# Pairing with a target strand: a minibinder on a fungal thioesterase domain

## The target and its site

The target is a thioesterase domain-containing protein from Dothideomycetidae, a large group of fungi; the chain used here may be one domain of it. Thioesterases cleave thioester bonds, often those that link acyl groups to coenzyme A.

Target sequence: MSRDLKPSGEDSLFADVLKTPRTIRSCLTFYTKPPVAQERIEEVHTLMTIGDGVNGHPRIMHGGIVATIIDEGMGILQSANWERDHMSEVATGRAEGELPPEGYSFFTAELKIRYLKPVATQAPLIVSARYVKREGRKEWIVAEVKQRVGADEDYYGDEIVCATGEALFIRPKKPISKL

The binder is a 72-residue minibinder with one N-terminal strand and three helices.

Starting binder sequence: MKKFELYIKPGYIFEDDISDEEIEKILEKIEKKLKELEDKSAEEVFKELEKIAKKYPILKALLHVLRKLVKN

This is the structural model for those sequences.
Amino acid sequence: MSRDLKPSGEDSLFADVLKTPRTIRSCLTFYTKPPVAQERIEEVHTLMTIGDGVNGHPRIMHGGIVATIIDEGMGILQSANWERDHMSEVATGRAEGELPPEGYSFFTAELKIRYLKPVATQAPLIVSARYVKREGRKEWIVAEVKQRVGADEDYYGDEIVCATGEALFIRPKKPISKL
Amino acid sequence: MKKFELYIKPGYIFEDDISDEEIEKILEKIEKKLKELEDKSAEEVFKELEKIAKKYPILKALLHVLRKLVKN
């Protein structure tokens, strides 16, 4: 998963550089399990709490970081399904190990970001990512960055969509060569 | 009642007052409690969940999102 540092250096941005108290202070992902094992996860939600080390304007997330966490949230959807497919193959004896082979992560081919409201730092946020279409090695994913304005323990009425993303990802035909 | 099977993938927290083991246990409790929506009201279930998550901002944020997802 992109949150664990790997010997190859894969995912070091989110597993190391941005995994600090000043950057992405906490991170967890949740999704509903597909009712049938052959169906895939269609949407994931990634909660993050953000420190003061990713400002652009004071207390406002740098726009490049907004794009970065959107791209990561989309990638988490892809890796969750990749891990799910791998475990299915382990169960039938066609693969082994707790993690799928490295080197088959998708490339981001296109990423379009629409900034609607400032994303506050030093506050929690959620990135929700879902498939639009999948076709061969191509996957189209959309995502939203949402924050809650004004908190009430029993009330959810003030959720704001701060930014949206639309992306095209392409899986390599063969594992990315060692460099 | 809406059929709802949730998986919460454990992550990390750099907050001084919760360990990774503690957060994992709390998330397991949340997953189990959410299954009670099959035979309890959402209000009843989330009232209990709030007690579990009360001390932890990221868990309170989690419950806000979950309440919205279950409401529909």

All structures and binding effects described here are computed by a structural model; they are plausible, but nobody has tested them at the bench.

The site centers on a target strand running from R25 to T32. The target's L28, F30, L47 and I126 offer a nonpolar surface. Around it lie charged residues (R25, K33, R148, E153, E159) and two tyrosines, Y155 and Y156. In the starting model, the binder's strand pairs with the target strand through backbone hydrogen bonds, while its helix 3 covers the nonpolar surface. This design is the first reference.

## The binder's strand and its flanking loops

Should the binder carry F14I, L27M, F46Y and L62Y, its affinity for the target is expected to fall sharply. In the reference, binder F14 lies against the target's K19, T20, P21 and R25, and its backbone hydrogen-bonds with R25. L62 sits on F30 and L47, L27 only grazes L28, and F46 has no steady contact. The model cannot place this variant with confidence, so no new contacts can be read. Isoleucine lacks phenylalanine's aromatic ring, which may matter at position 14, but the four replacements cannot be separated. The reference stays.

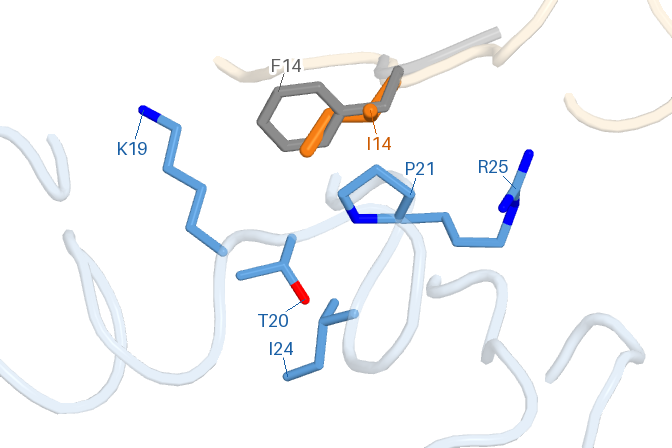
Close-up of F14I, with the old side chain in gray, the new one in orange, and target residues K19, T20, P21, I24 and R25 in blue. Throughout, dashed lines are the polar contacts of just the one model drawn; the text goes by what most predictions agree on, which may be fewer bonds.

The L6V, Y7E, P57K and L69M variant is predicted to bind more strongly. On the strand, V6 keeps L6's contact with target F30 but gives up Y31. E7 keeps the backbone pairing with Y31 and adds a side-chain hydrogen bond to it, while Y7's contact with K33 goes. On helix 3, K57 comes near E153, and M69 rests on F30 and H45, which L69 merely brushed. Elsewhere, A61 gains L47 and F4 loses T32. The polar glutamate's new bond to Y31 may help, though no single replacement can claim the gain. This variant becomes the reference.

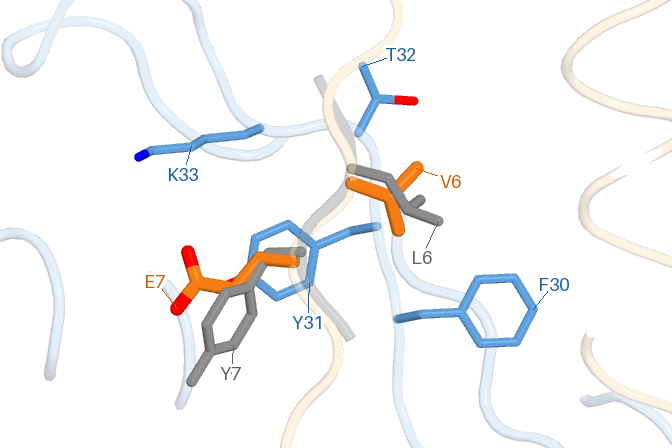
Close-up of Y7E and L6V, with target residues F30, Y31, T32 and K33.

Predicted affinity for the target after E5N and K68R: about unchanged. N5 keeps both E5's backbone hydrogen bond with target K33 and its side-chain contact there. K68 sits near the like-charged R148; R68 lightly touches E159 instead. I58 gains M48 and A61 loses L47. The steady result probably reflects how little the main contacts move. The reference is kept.

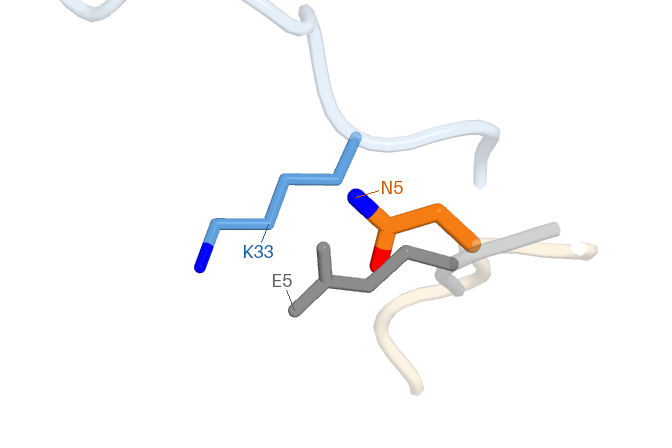
Close-up of E5N beside target residue K33.

Should the binder carry P10L, F14T, E15W and L66W, its affinity for the target is predicted to drop by a large margin. The reference has F14 against K19, T20, P21 and R25, and L66 against F30; P10 and E15 make only light contact, with S2 and S26. No reliable placement emerges for the variant. Threonine is smaller than phenylalanine and has no ring, so it probably covers less of the target at position 14, but the other three changes may contribute. The reference stands.

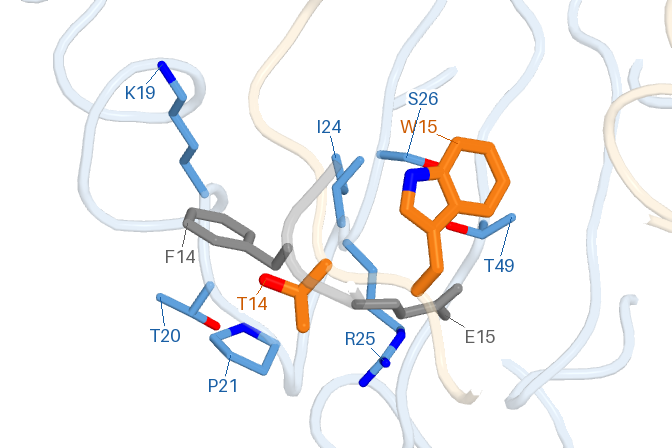
Close-up of F14T and E15W, with target residues K19, T20, P21, I24, R25, S26 and T49.

## The face of helix 3

The L62A and H64R variant is expected to bind less strongly. A62 still touches target F30, as L62 does. H64 hydrogen-bonds to R148 and lies against R148 and Y155; R64 turns to the backbone of D154 and to Y156. E7 gains contact with K33, and D16 gains a salt bridge with R25, yet the prediction is still a loss. Alanine's smaller nonpolar surface on F30 is a possible reason, with H64R as a second suspect. The reference does not change.

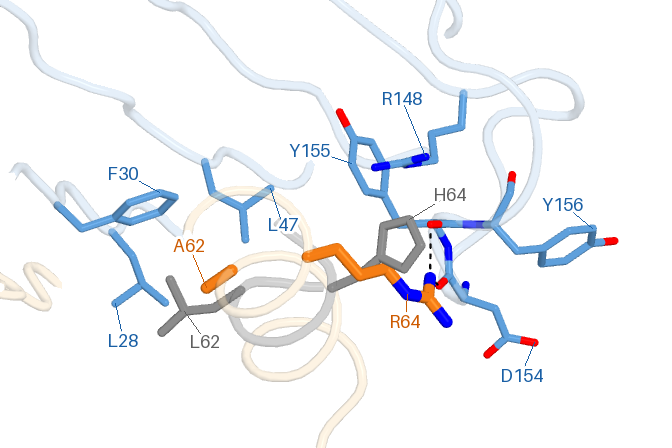
Close-up of H64R and L62A, with target residues L28, F30, L47, R148, D154, Y155 and Y156.

Predicted affinity for the target after L27K and L62A: reduced. A62 again keeps F30, while K27 loses the light touch that L27 has on L28. M69 gains Y31 and I58 loses L28. L62A is now common to two weaker variants, which fits a need for leucine's size, but it has not been tried alone. The reference remains in place.

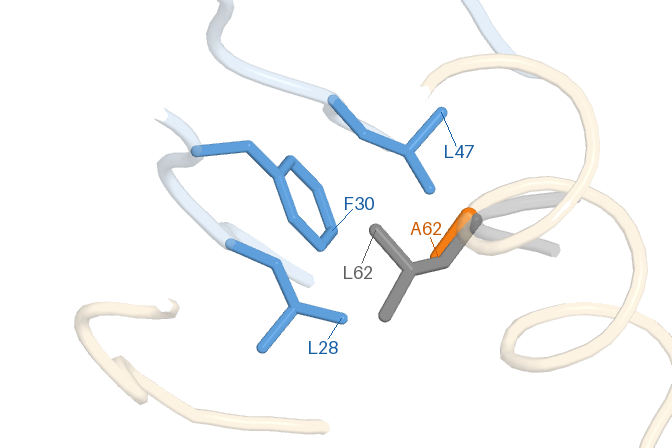
Close-up of L62A, with target residues L28, F30 and L47.

Should the binder carry I8A and I58N, its affinity for the target is expected to fall sharply. I8 covers target F30, and I58 reaches S26, C27, L28, L47 and T49. The variant's pose is too uncertain to interpret. Asparagine is polar and would face the nonpolar L28 and L47, a likely penalty, although I8A also removes nonpolar surface. The reference carries on.

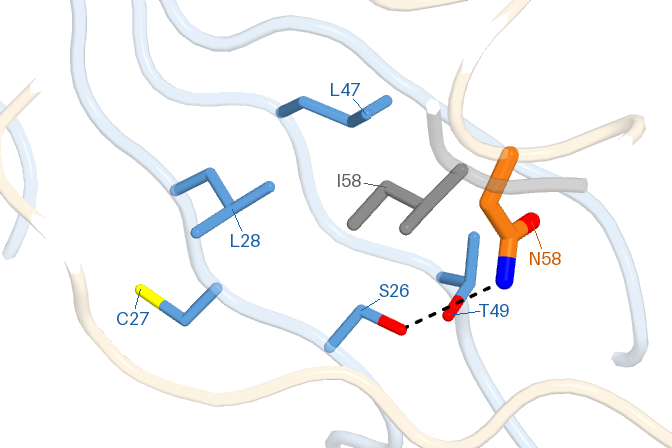
Close-up of I58N, with target residues S26, C27, L28, L47 and T49.

## Y12 and the K33 end of the strand

The Y12W and L59P variant is predicted to bind far less strongly. Y12 contacts the target's K19, I24, R25, S26 and C27, its side chain hydrogen-bonds to the backbone of I24, and its own backbone pairs with C27. L59 only skims L28. The model finds no dependable pose for the variant. Proline tends to disrupt helices, so L59P could account for much of this, and the effect of Y12W stays unresolved. The reference is retained.

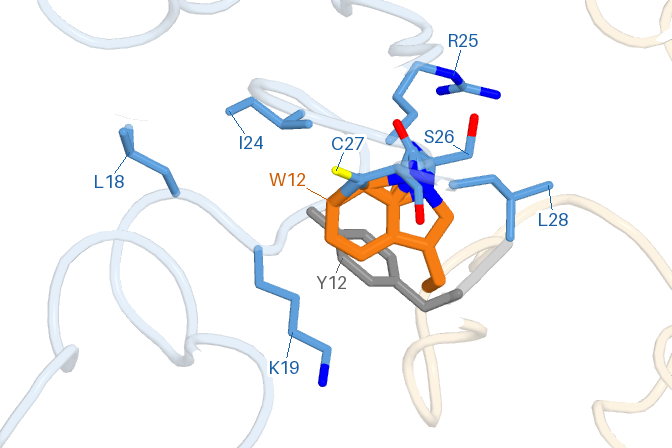
Close-up of Y12W, with target residues L18, K19, I24, R25, S26, C27 and L28.

Predicted affinity for the target after E5Q and L27E: reduced. Q5 keeps the backbone hydrogen bond with K33 but not the side-chain contact. E27, like K27 before it, has no steady contact with the target. Y12 gains S2, M69 gains Y31, and K9 loses T29. A charged side chain suits the neighborhood of nonpolar L28 poorly, which may explain part of the loss. The reference is unchanged.

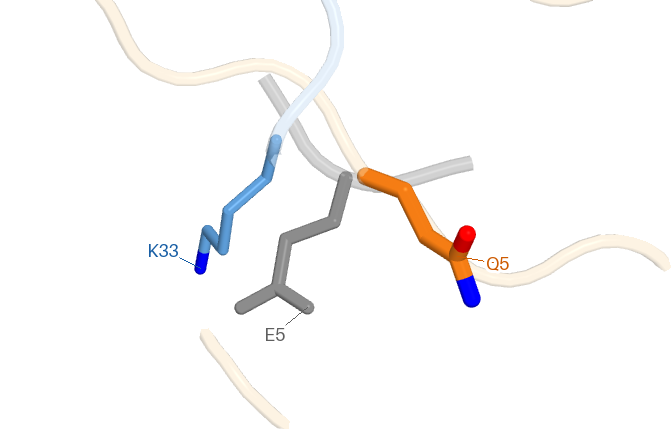
Close-up of E5Q beside target residue K33.

Should the binder carry E5D and V65A, its affinity for the target is predicted to rise. D5 keeps both the backbone hydrogen bond and the contact with K33. A65 stays on F30 but gives up I126, and E7 gains contact with K33. These small shifts do not explain the improvement, and the two replacements are not separated. This variant is the new reference.

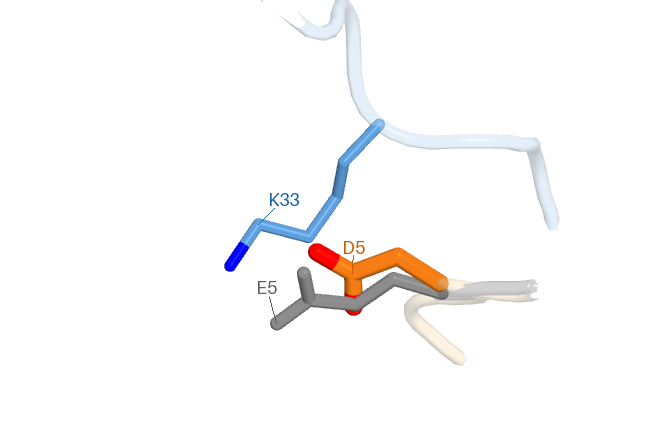
Close-up of E5D beside target residue K33.

## Around S26 and R25

The I13D and I58L variant is expected to bind more strongly. D13 stays against target S26, as I13 did. L58 keeps S26, L28 and L47 but leaves C27 and T49. E15 gains contact with R25, while G11's backbone bond with C27 and K68's salt bridge with E159 disappear. A polar aspartate may suit the polar S26 better than isoleucine does, but the gain belongs to the pair. Both replacements are carried forward in the new reference.

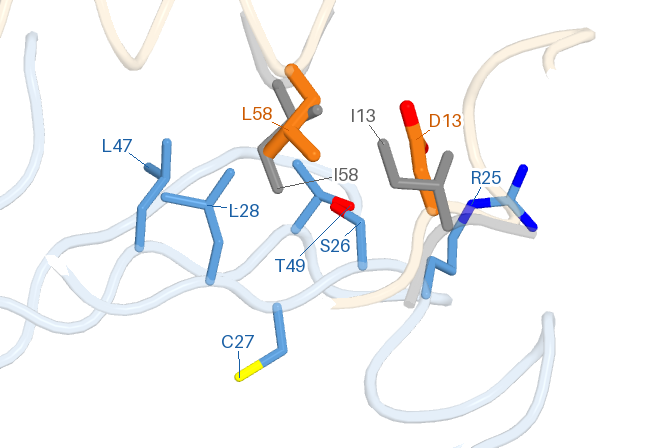
Close-up of I58L and I13D, with target residues R25, S26, C27, L28, L47 and T49.

Predicted affinity for the target after D13P, E15M, E50K and A61G: greatly reduced. In the reference, D13 touches S26, E15 forms a salt bridge with R25, E50 hydrogen-bonds to Y156, and A61 sits on L47. The variant has no trustworthy pose. Uncharged methionine cannot form the salt bridge with R25, a plausible contributor among four. The reference holds.

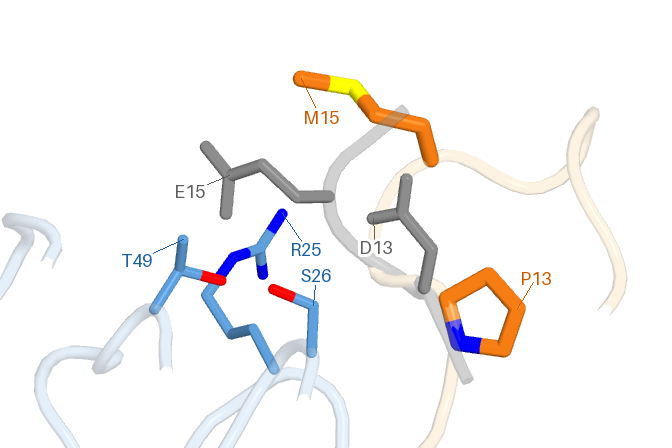
Close-up of E15M and D13P, with the variant laid onto the earlier design's pose and target residues R25, S26 and T49 drawn.

Should the binder carry V6L and Y12E, its affinity for the target is expected to fall sharply. This time the pose is readable. E12 merely grazes R25 and T49, so Y12's broad contact and both of its hydrogen bonds are gone. L6 moves onto L28, E7 loses its hydrogen bond to Y31, and A61 loses L47. K60 gains a hydrogen bond to the backbone of E153, and K68 a salt bridge with E159. Glutamate has no aromatic ring to cover the surface that Y12 covers, probably a large part of the loss. The reference stays put.

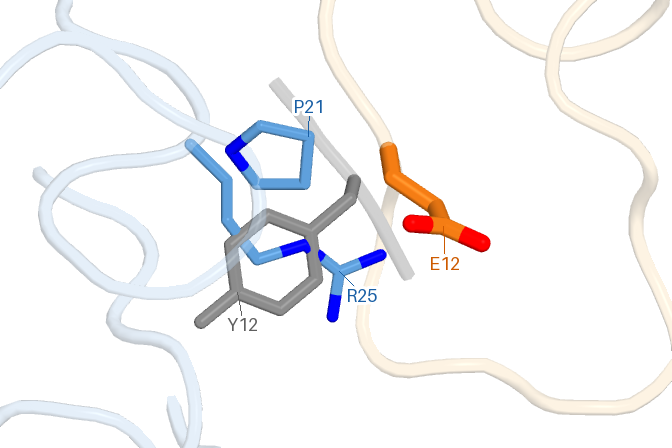
Close-up of Y12E, with the old binder laid onto the new pose and target residues P21 and R25 drawn.

## From the strand's outer side to the distant loop

The K9Y and E15Y variant is predicted to bind far less strongly. Y9 keeps the backbone pairing with target T29 and the contact with M1, but loses the side-chain contacts with T29 and Y31. Y15 still touches R25. H64 loses Y156, A61 gains Y155, and K68 gains a salt bridge with E159. Tyrosine is uncharged, so E15's salt bridge with R25 is lost, which may weigh heavily; K9Y could add to it. The reference is not replaced.

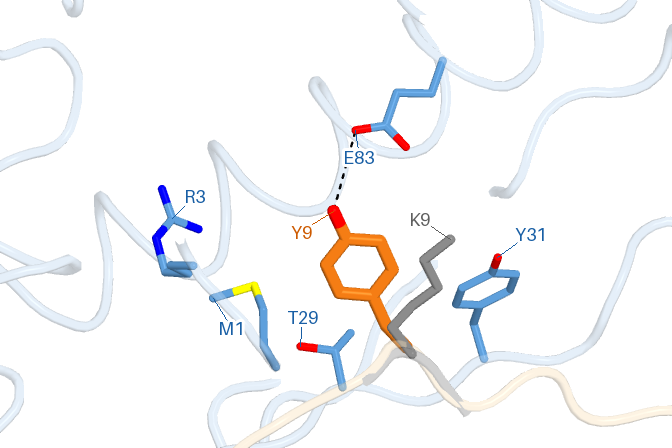
Close-up of K9Y, with target residues M1, R3, T29, Y31 and E83.

Predicted affinity for the target after L27F and L62V: greatly reduced. L27 sits on target L28, and L62 on L28 and F30. No confident arrangement is found for the variant. Valine is smaller than leucine and may fill the space at position 62 less well, but L27F clouds the reading. The reference persists.

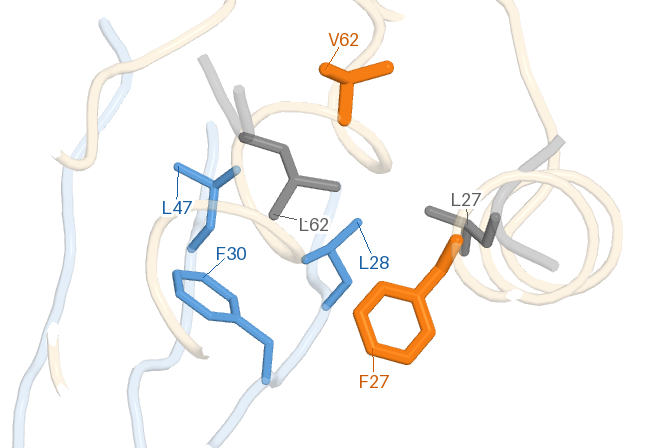
Close-up of L62V and L27F, with the variant laid onto the earlier design's pose and target residues L28, F30 and L47 drawn.

Should the binder carry D5E, V6L, E7Y and A65V, its affinity for the target is predicted to fall. These replacements return four positions to their starting residues. Several contacts grow: E5 adds a salt bridge with K33, L6 settles on F30 and Y31, V65 regains I126, and K9 pairs with E83. Y7, however, lacks E7's side-chain hydrogen bond to Y31. Losing that polar contact may outweigh the additions, though the four changes are not separated. The reference is kept.

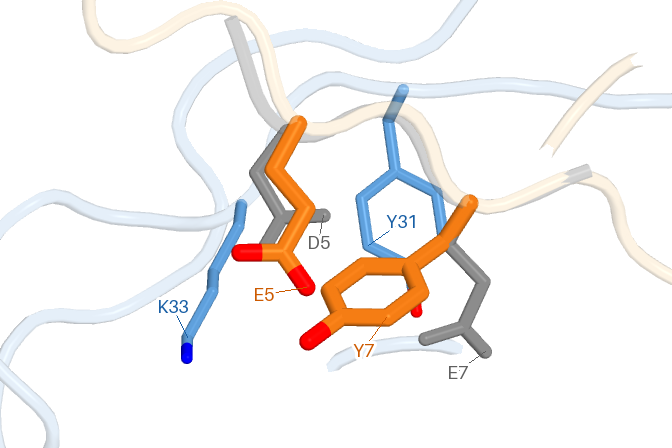
Close-up of E7Y and D5E, with target residues Y31 and K33.

The D17G, I23L and E43D variant is expected to bind more strongly. None of the three positions touches the target before or after. The changes appear elsewhere: G11 regains its backbone hydrogen bond with C27, E15 adds one with R25, and K57 reaches P124. Glycine is flexible and might let the nearby strand end settle, but the contacts do not prove this. This variant replaces the reference.

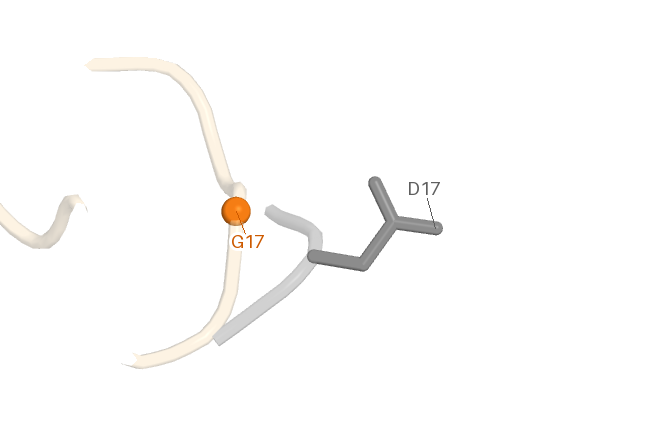
Close-up of D17G, where no target residue is close enough to be drawn.

## The best design

This last variant is the best of the run, with a predicted affinity far above that of the starting design. Its interface is modelled with confidence.

Best binder sequence: MKKFDVEIKPGYDFEDGISDEELEKILEKIEKKLKELEDKSADEVFKELEKIAKKYKLLKALLHALRKMVKN

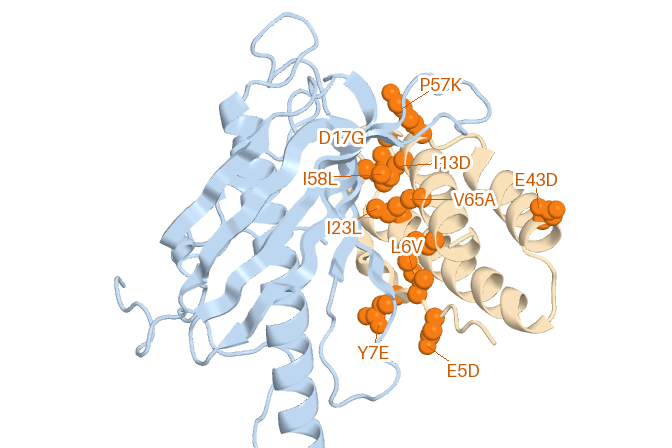
The whole final complex, with the target in pale blue, the binder in pale orange, and side chains that differ from the start as orange spheres.

## What this target wants from a binder

The predictions favor a strand that pairs with the target's R25–K33 stretch, backed by a helix with nonpolar side chains. On the strand, Y12 looks central: both replacements there come with large losses, and Y12E visibly strips the contacts. F14 also appears best left aromatic, since isoleucine and threonine both sit in much weaker variants. E15 is best kept acidic opposite R25, as tryptophan, methionine and tyrosine all accompany large losses.

Near K33 and Y31, the predictions lean toward D5, V6 and E7, though always in combination with other changes. At position 13, aspartate beside S26 is favored over isoleucine, and proline is best avoided, though neither was tried alone.

On helix 3, leucine is favored at 58 and 62, facing L28, F30 and L47. Asparagine at 58 should be avoided, as should alanine, valine or tyrosine at 62. A small alanine at 65 appears sufficient over F30. On helix 1, L27 is best left alone, since all four of its replacements fall in weaker variants.

Two cautions remain. More contacts do not guarantee a better prediction, and residues far from the target can still matter. Because every variant combines several changes, single replacements would be the natural next test.